# Designing a minibinder against potato RD22

The target was dehydration-responsive protein RD22 from Solanum tuberosum, or possibly one domain of it: MDDLKLRKEIFISFPRRDLYPSPKFLSKEEANSIPFSLKELPNLLQRFSFSRNSPEAKVMEETLKVCGIPPIKGETKYCATSPKAMVDFVQEIMGDKTEIKALSTTHFSNSTPLLQKYIILDTPEEVETPKMVACHTMPYAYAIFYCHHTVSKSKVFKVSLGGENGDKVKAIAVCHLDTSEWSPSHVSFRVLGISSGTCPICHFFPSDNLLWVPKFAIAQVI

The starting binder had 83 residues: VIFDFQIHYSLKRIQSALKHGNRDTILEYYKEELKAIAIYFKKYSKKLKKLIKKDSSIDELKKLLRNITSDSNLSLNLDELLI

Backbone model:
């Protein structure tokens, strides 16, 4: 978390929204009528008119595989095939009577380079919350959200970023404080030159990812 | 410490797509991701930028991306990037 400090310079990759087709959101009823399993991949490819060797087909296959991987210790995960299914999963984790809200990274420029250097413009604000559910968009024929919750300790920050080209971003960052249950061979450990359970790992959310928190969670300067 | 998973996610997706994909389709679909990878992996930047701009074979692209993955010890499972 020392890396999330006022005036720190960081290279960050944010997906460029103008280069991706908008994913179609399905109703819960539409999504329930479509199989979501790897064994059904031939039928899914025919349904969406993708050839077997297309990039689209390979992306679908990988998403289905990833969604089928069992959770790690302390993790509950779910690939939501509709926004309604995503909200239902989050609501179940948070409790029936807890109002929820989504936090997301906001870009204030028309176009953002995929990779550029940013400076942290203000002291980051922590969103103190007892629970969070992260929902990552997955590439697929329609909008799929990989949602997961862990019991391991994490912190959420709102970070104001200024890019080299004058872009402004209000980013959501998550810091995983306890990585002891992660695979010892996890790619982040290899890239950063650290071991599991030895230090926090922080990352920024792309704008199409959502972090769900209780509505009572309030951002405060740390 | 800060981990930028988007570059590694892009690299893995492109490698998976290249197994049976068409070069022109891959270059068009992942054009900006490939440029970012070239900036991020400085040792390979010049060669990768050259391959993106030239009408090179898909095998040359596959070979370069394998070298980046092998040289950087970055063999990974996609689920590792969903943190």

The site included a target strand carrying C202 and H203, a neighboring helix with V187, V191 and L192, and a surface around H136, M138 and Y146. The binder's N-terminus paired with that strand through backbone hydrogen bonds, two helices made further contacts, and its C-terminal loop reached target H176 and W182. All structures and binding outcomes here were computed, and none was tested experimentally.

1. The first variant combined F3K, D4I and L82I. In the binder, F3 had rested against target V187, V191 and L192, D4 had hydrogen-bonded to target S13, and L82 had met target H136, M138 and Y146. Predicted binding was reduced, and no reliable pose emerged. A charge on a hydrophobic patch and the loss of a hydrogen-bonding side chain were both plausible causes.

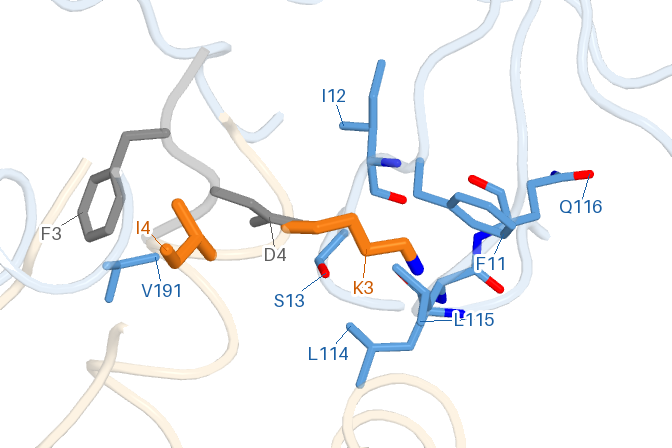
F3K and D4I overlaid on the parent pose near target S13 and V191, with old side chains gray, new ones orange and target residues blue. Only one of the repeated predictions is pictured each time, with dashes for its possible hydrogen bonds; some don't hold up in repeat predictions, and the text doesn't count them.

2. Next came F3M, Y9A and E32L. Besides F3, this replaced Y9, which grazed target P139, and E32, which formed a salt bridge with target R16. The set was predicted to be deleterious, leaving the binder's placement uncertain. Methionine is hydrophobic but lacks a flat ring, and leucine cannot form a salt bridge, so either may have contributed.

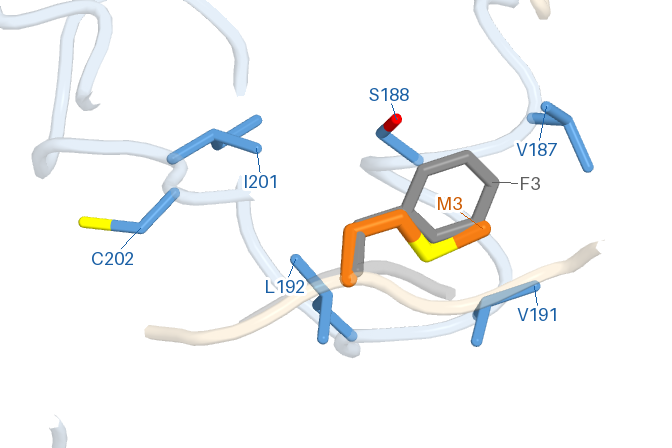
F3M beside target V187, V191 and L192.

3. D4R and E80M replaced the aspartate bonded to target S13 and a glutamate lying against target H186 and V187. By the model, this variant was less likely to bind, and its pose was unresolved. Long, positive arginine probably could not reproduce aspartate's short hydrogen bonds, though E80M may also have mattered.

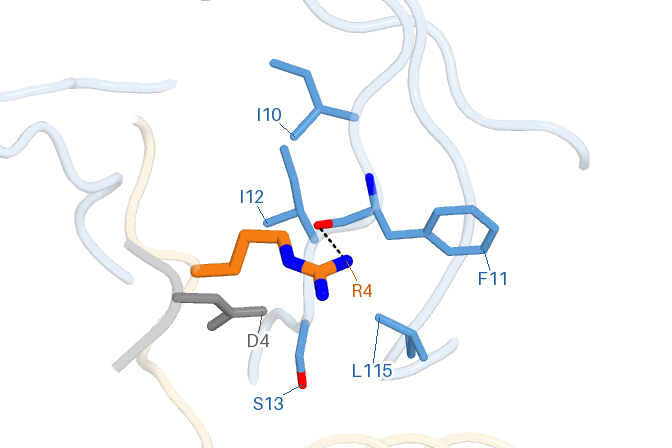
D4R near target I12 and S13.

4. D79E and I83Q changed the binder's tail, where D79 touched target I69, and I83 sat among target H176, W182 and H203. The pair was predicted to improve binding and became the parent sequence. E79 still touched target I69, and Q83 stayed against target H176 and W182. Binder F5 gained contacts with target W182, H186 and I201, so better seating of that ring may have helped.

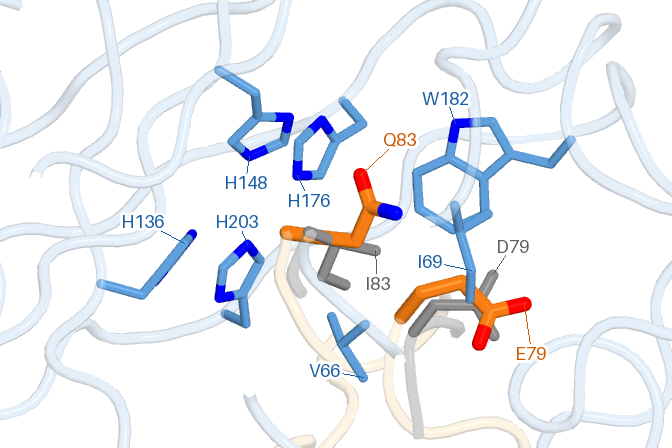
I83Q and D79E with target I69, H176 and W182.

5. Y9Q, E79D and Q83E altered light contacts with target M138 and P139, the contact with target I69, and the residue beside target W182, respectively. Predicted binding was sharply reduced, with no dependable pose. Since D79 had been accommodated in the starting binder, suspicion fell on losing the tyrosine or adding a charge at position 83.

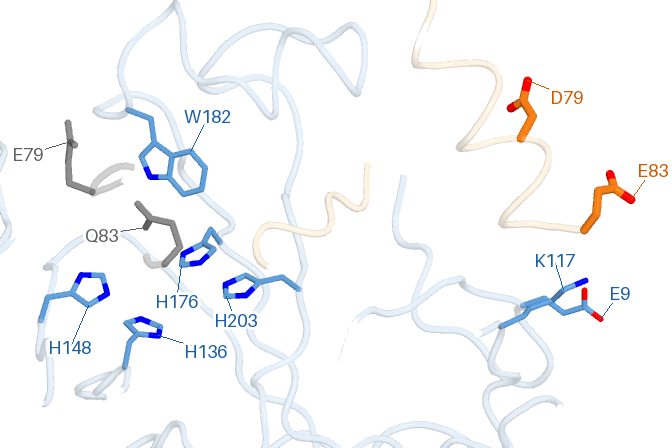
Q83E and E79D overlaid on the parent pose, with target H176, W182 and H203.

6. V1M and T25W enlarged the binder residues touching target L192 and P55, respectively. This was predicted to be strongly beneficial, and both were carried forward. Binder M1 kept the L192 contact and the backbone bonds to target P200 and C202, adding a backbone hydrogen bond to target D3. W25 lay against target P55. Larger side chains may have covered these nonpolar spots better, but their separate contributions were unknown.

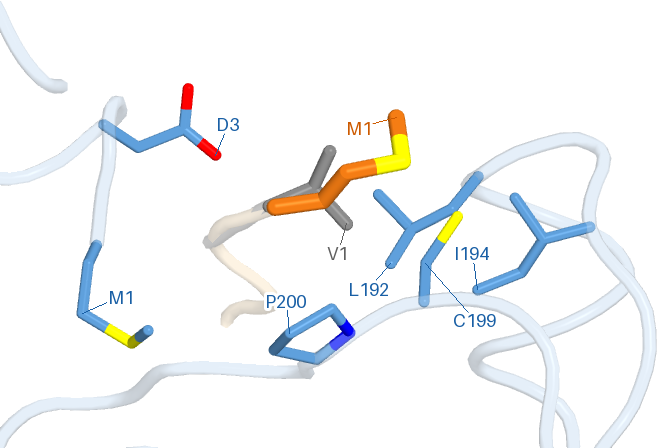
V1M near target D3, L192 and P200.

7. In the tail, L78E replaced a leucine resting on target E62 and V66, while L81G removed one that brushed target V187. Together they were predicted to impair binding. E78 only skimmed target I69, and G81 made little contact. Likely costs were the lost leucine packing, an acid introduced near target E62, and a more flexible loop.

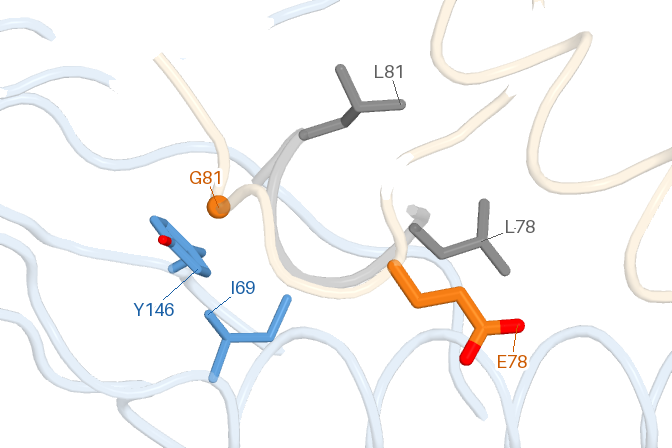
L78E and L81G near target I69 and Y146, with the parent overlaid on the new pose.

8. I7V shortened a residue at the edge of target S13, and L82W enlarged the leucine nestled against target H136, M138 and Y146. The model rated this variant much less likely to bind and could not place it with confidence. Because I7 made so little contact, a poor fit for tryptophan seemed the likelier explanation.

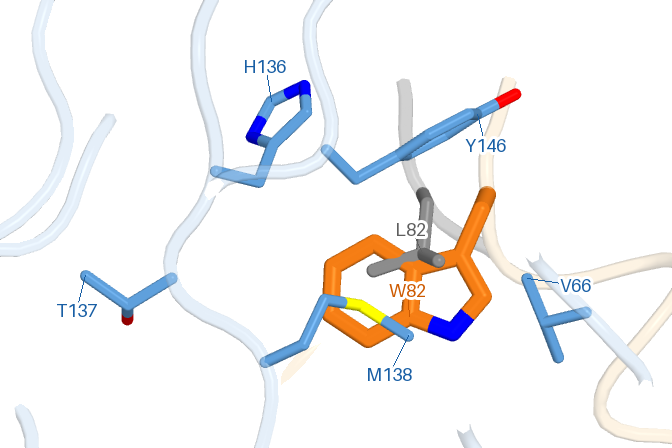
L82W among target H136, M138 and Y146.

9. F5Q was paired with Q83I. Binder F5 had been surrounded by target W182, H186, I201 and H203, and Q83 had touched W182. The predicted effect was strongly deleterious. Q5 hydrogen-bonded to target H203 and the F204 backbone but lost the other ring contacts, while I83 regained its starting partners. The new polar bonds apparently did not compensate for the aromatic packing, although restoring isoleucine may have shared the blame.

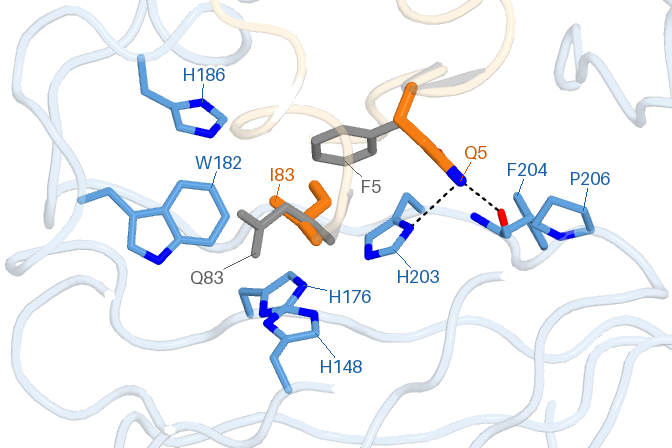
Q83I and F5Q with target H176, W182, H186 and H203.

10. This variant carried Q6Y, H8Y and E79D. Q6 had touched target P15 and P206, H8 had grazed target V187 and V191, and E79 had by now acquired a salt bridge with target K77 and a hydrogen bond to target Y146. Predicted binding was improved, and all three entered the parent sequence. Y6 lay across target S13, P15 and L114, Y8 settled onto both valines, and D79 retained contact with target I69. Broader coverage by the rings probably outweighed the lost polar interactions.

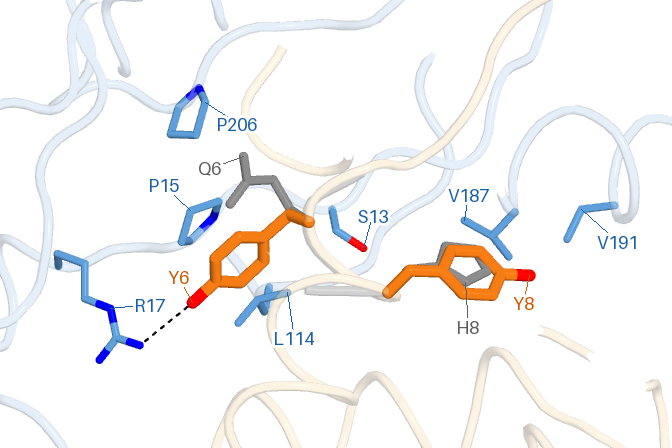
Q6Y and H8Y with target P15, L114, V187 and V191.

11. F3L, R13E and L81Y changed the ring on target V191 and L192, an arginine that touched target E62 and hydrogen-bonded to target T63, and a leucine glancing off target V187. They were predicted to impair binding severely, and no trustworthy pose was found. Charge reversal beside target E62 could have been repulsive, and leucine may have underfilled the space F3 had occupied.

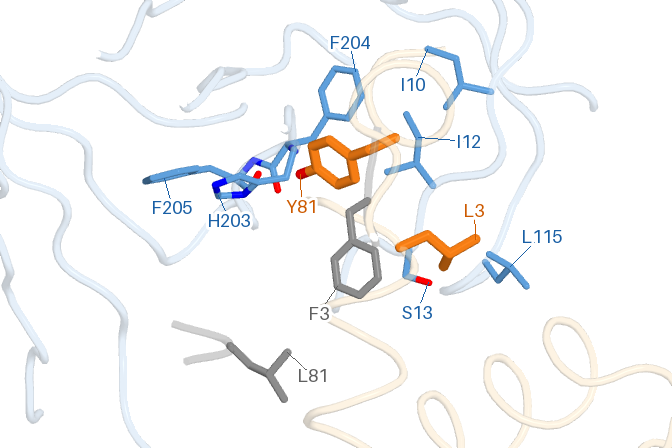
F3L and L81Y overlaid on the parent pose, with target I12, H203 and F204.

12. D4E, S16N and L82R affected the hydrogen bonds to target S13, a faint contact with target E62, and the packing against target M138 and Y146. Predicted binding fell steeply, without a well-defined pose. Glutamate may have been too long despite keeping the charge, and arginine seemed ill suited to the leucine's largely nonpolar surroundings.

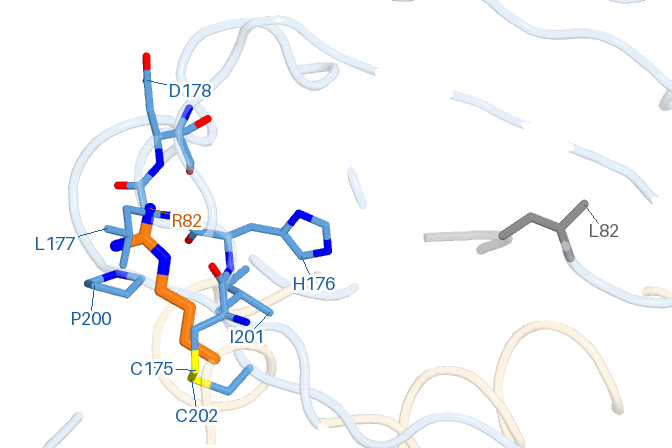
L82R overlaid on the parent pose, near target H176, I201 and C202.

13. F3W and F5E replaced the binder's phenylalanines by target V191 and W182, respectively. The variant was far less likely to bind, by the model, and its position was uncertain. Tryptophan may have crowded the first site, while glutamate offered charge where a ring had packed.

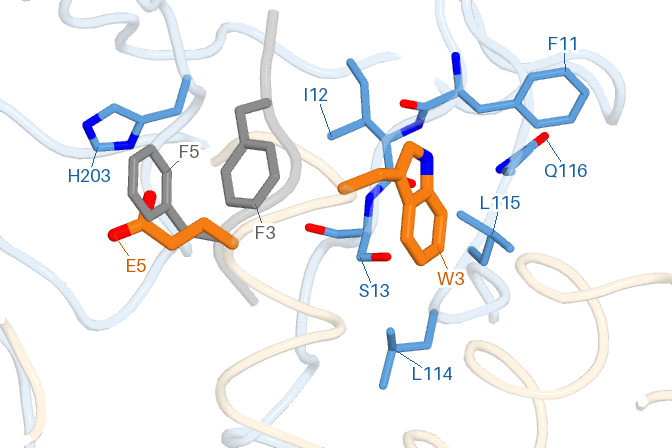
F3W and F5E overlaid on the parent pose, with target I12, S13 and H203.

14. Y6F, E33A and D79F changed the tyrosine on target P15 and L114, a glutamate salt-bridged to target R17, and the aspartate by target I69. The combination was predicted to be highly deleterious and gave no credible pose. Each substitution removed a polar group, and the salt bridge was the clearest loss, but the contacts did not single out a cause.

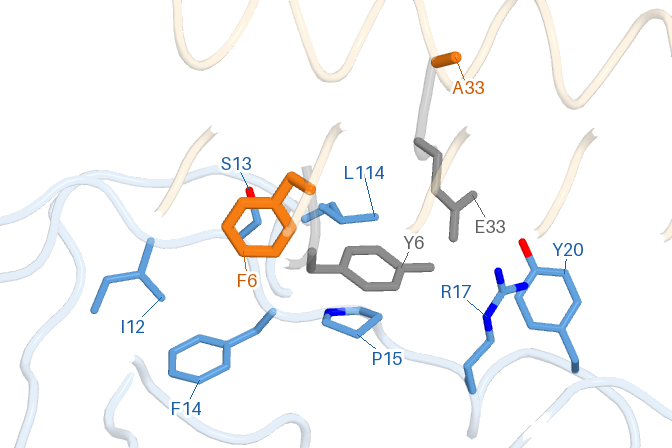
Y6F and E33A overlaid on the parent pose, near target P15, R17 and L114.

15. F5I, R13V and E33W replaced the ring against target W182 and the charged residues facing target E62 and R17. Predicted binding was greatly reduced, and the model settled on no pose. Hydrophobic replacements presumably could not supply the charge pairing, and branched isoleucine may have fitted the ring's site poorly.

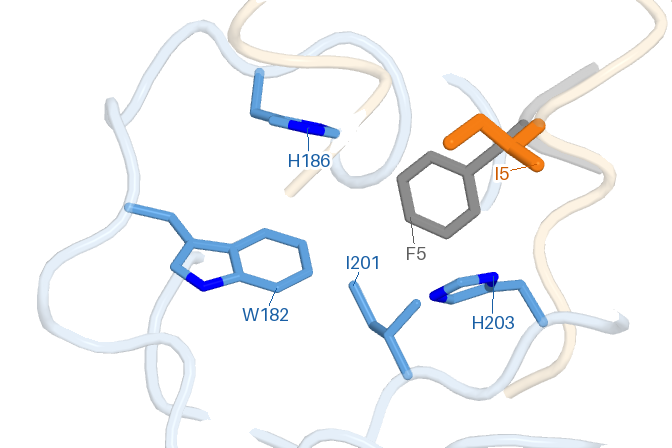
F5I among target W182, H186, I201 and H203.

16. F3I and F5L put aliphatic side chains in place of the rings against target V191 and W182. This was predicted to impair binding heavily, leaving no reliable pose. Both positions remained hydrophobic, which suggested that ring size or shape mattered at one or both.

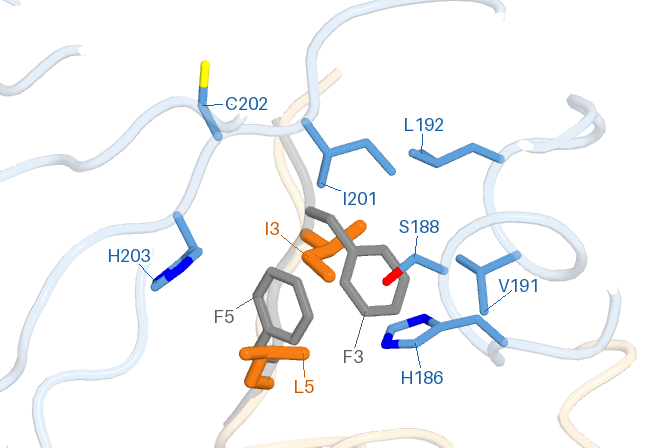
F3I and F5L with target H186, V191, L192 and I201.

The best design was variant 10, which differed from the start by V1M, Q6Y, H8Y, T25W and I83Q. Its predicted binding was much improved, and its interface was modelled with confidence: MIFDFYIYYSLKRIQSALKHGNRDWILEYYKEELKAIAIYFKKYSKKLKKLIKKDSSIDELKKLLRNITSDSNLSLNLDELLQ

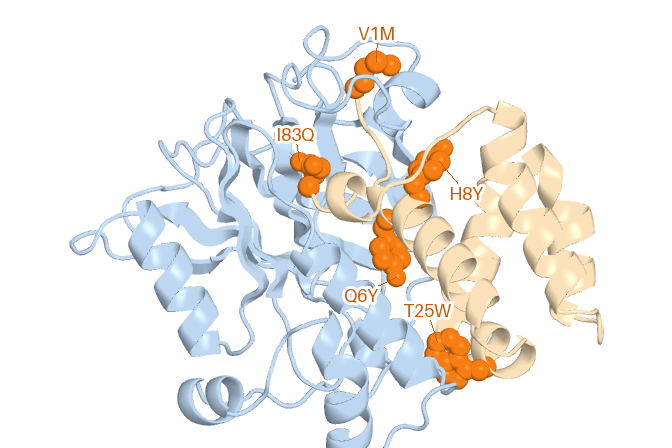
The final complex, with the target pale blue, the binder pale orange and side chains that differ from the start as orange spheres.

For this target, the predictions favor an N-terminus paired with the target backbone at P200 and C202, with binder F3 on target V187, V191 and L192, binder F5 against target W182 and H186, and a short D4 bonded to target S13. Around that core, they favor large side chains on nonpolar spots: binder M1, Y6, Y8 and W25. They also favor binder R13 facing target E62, binder E33 facing target R17, and a tail with leucines at 78 and 82 and neutral glutamine at 83.

The changes to avoid, by the model, are replacing either phenylalanine, even with another hydrophobic residue, altering D4, putting bulk or charge at 82, and removing the complementary charges. Every variant combined substitutions, so these preferences for individual positions remain inferences.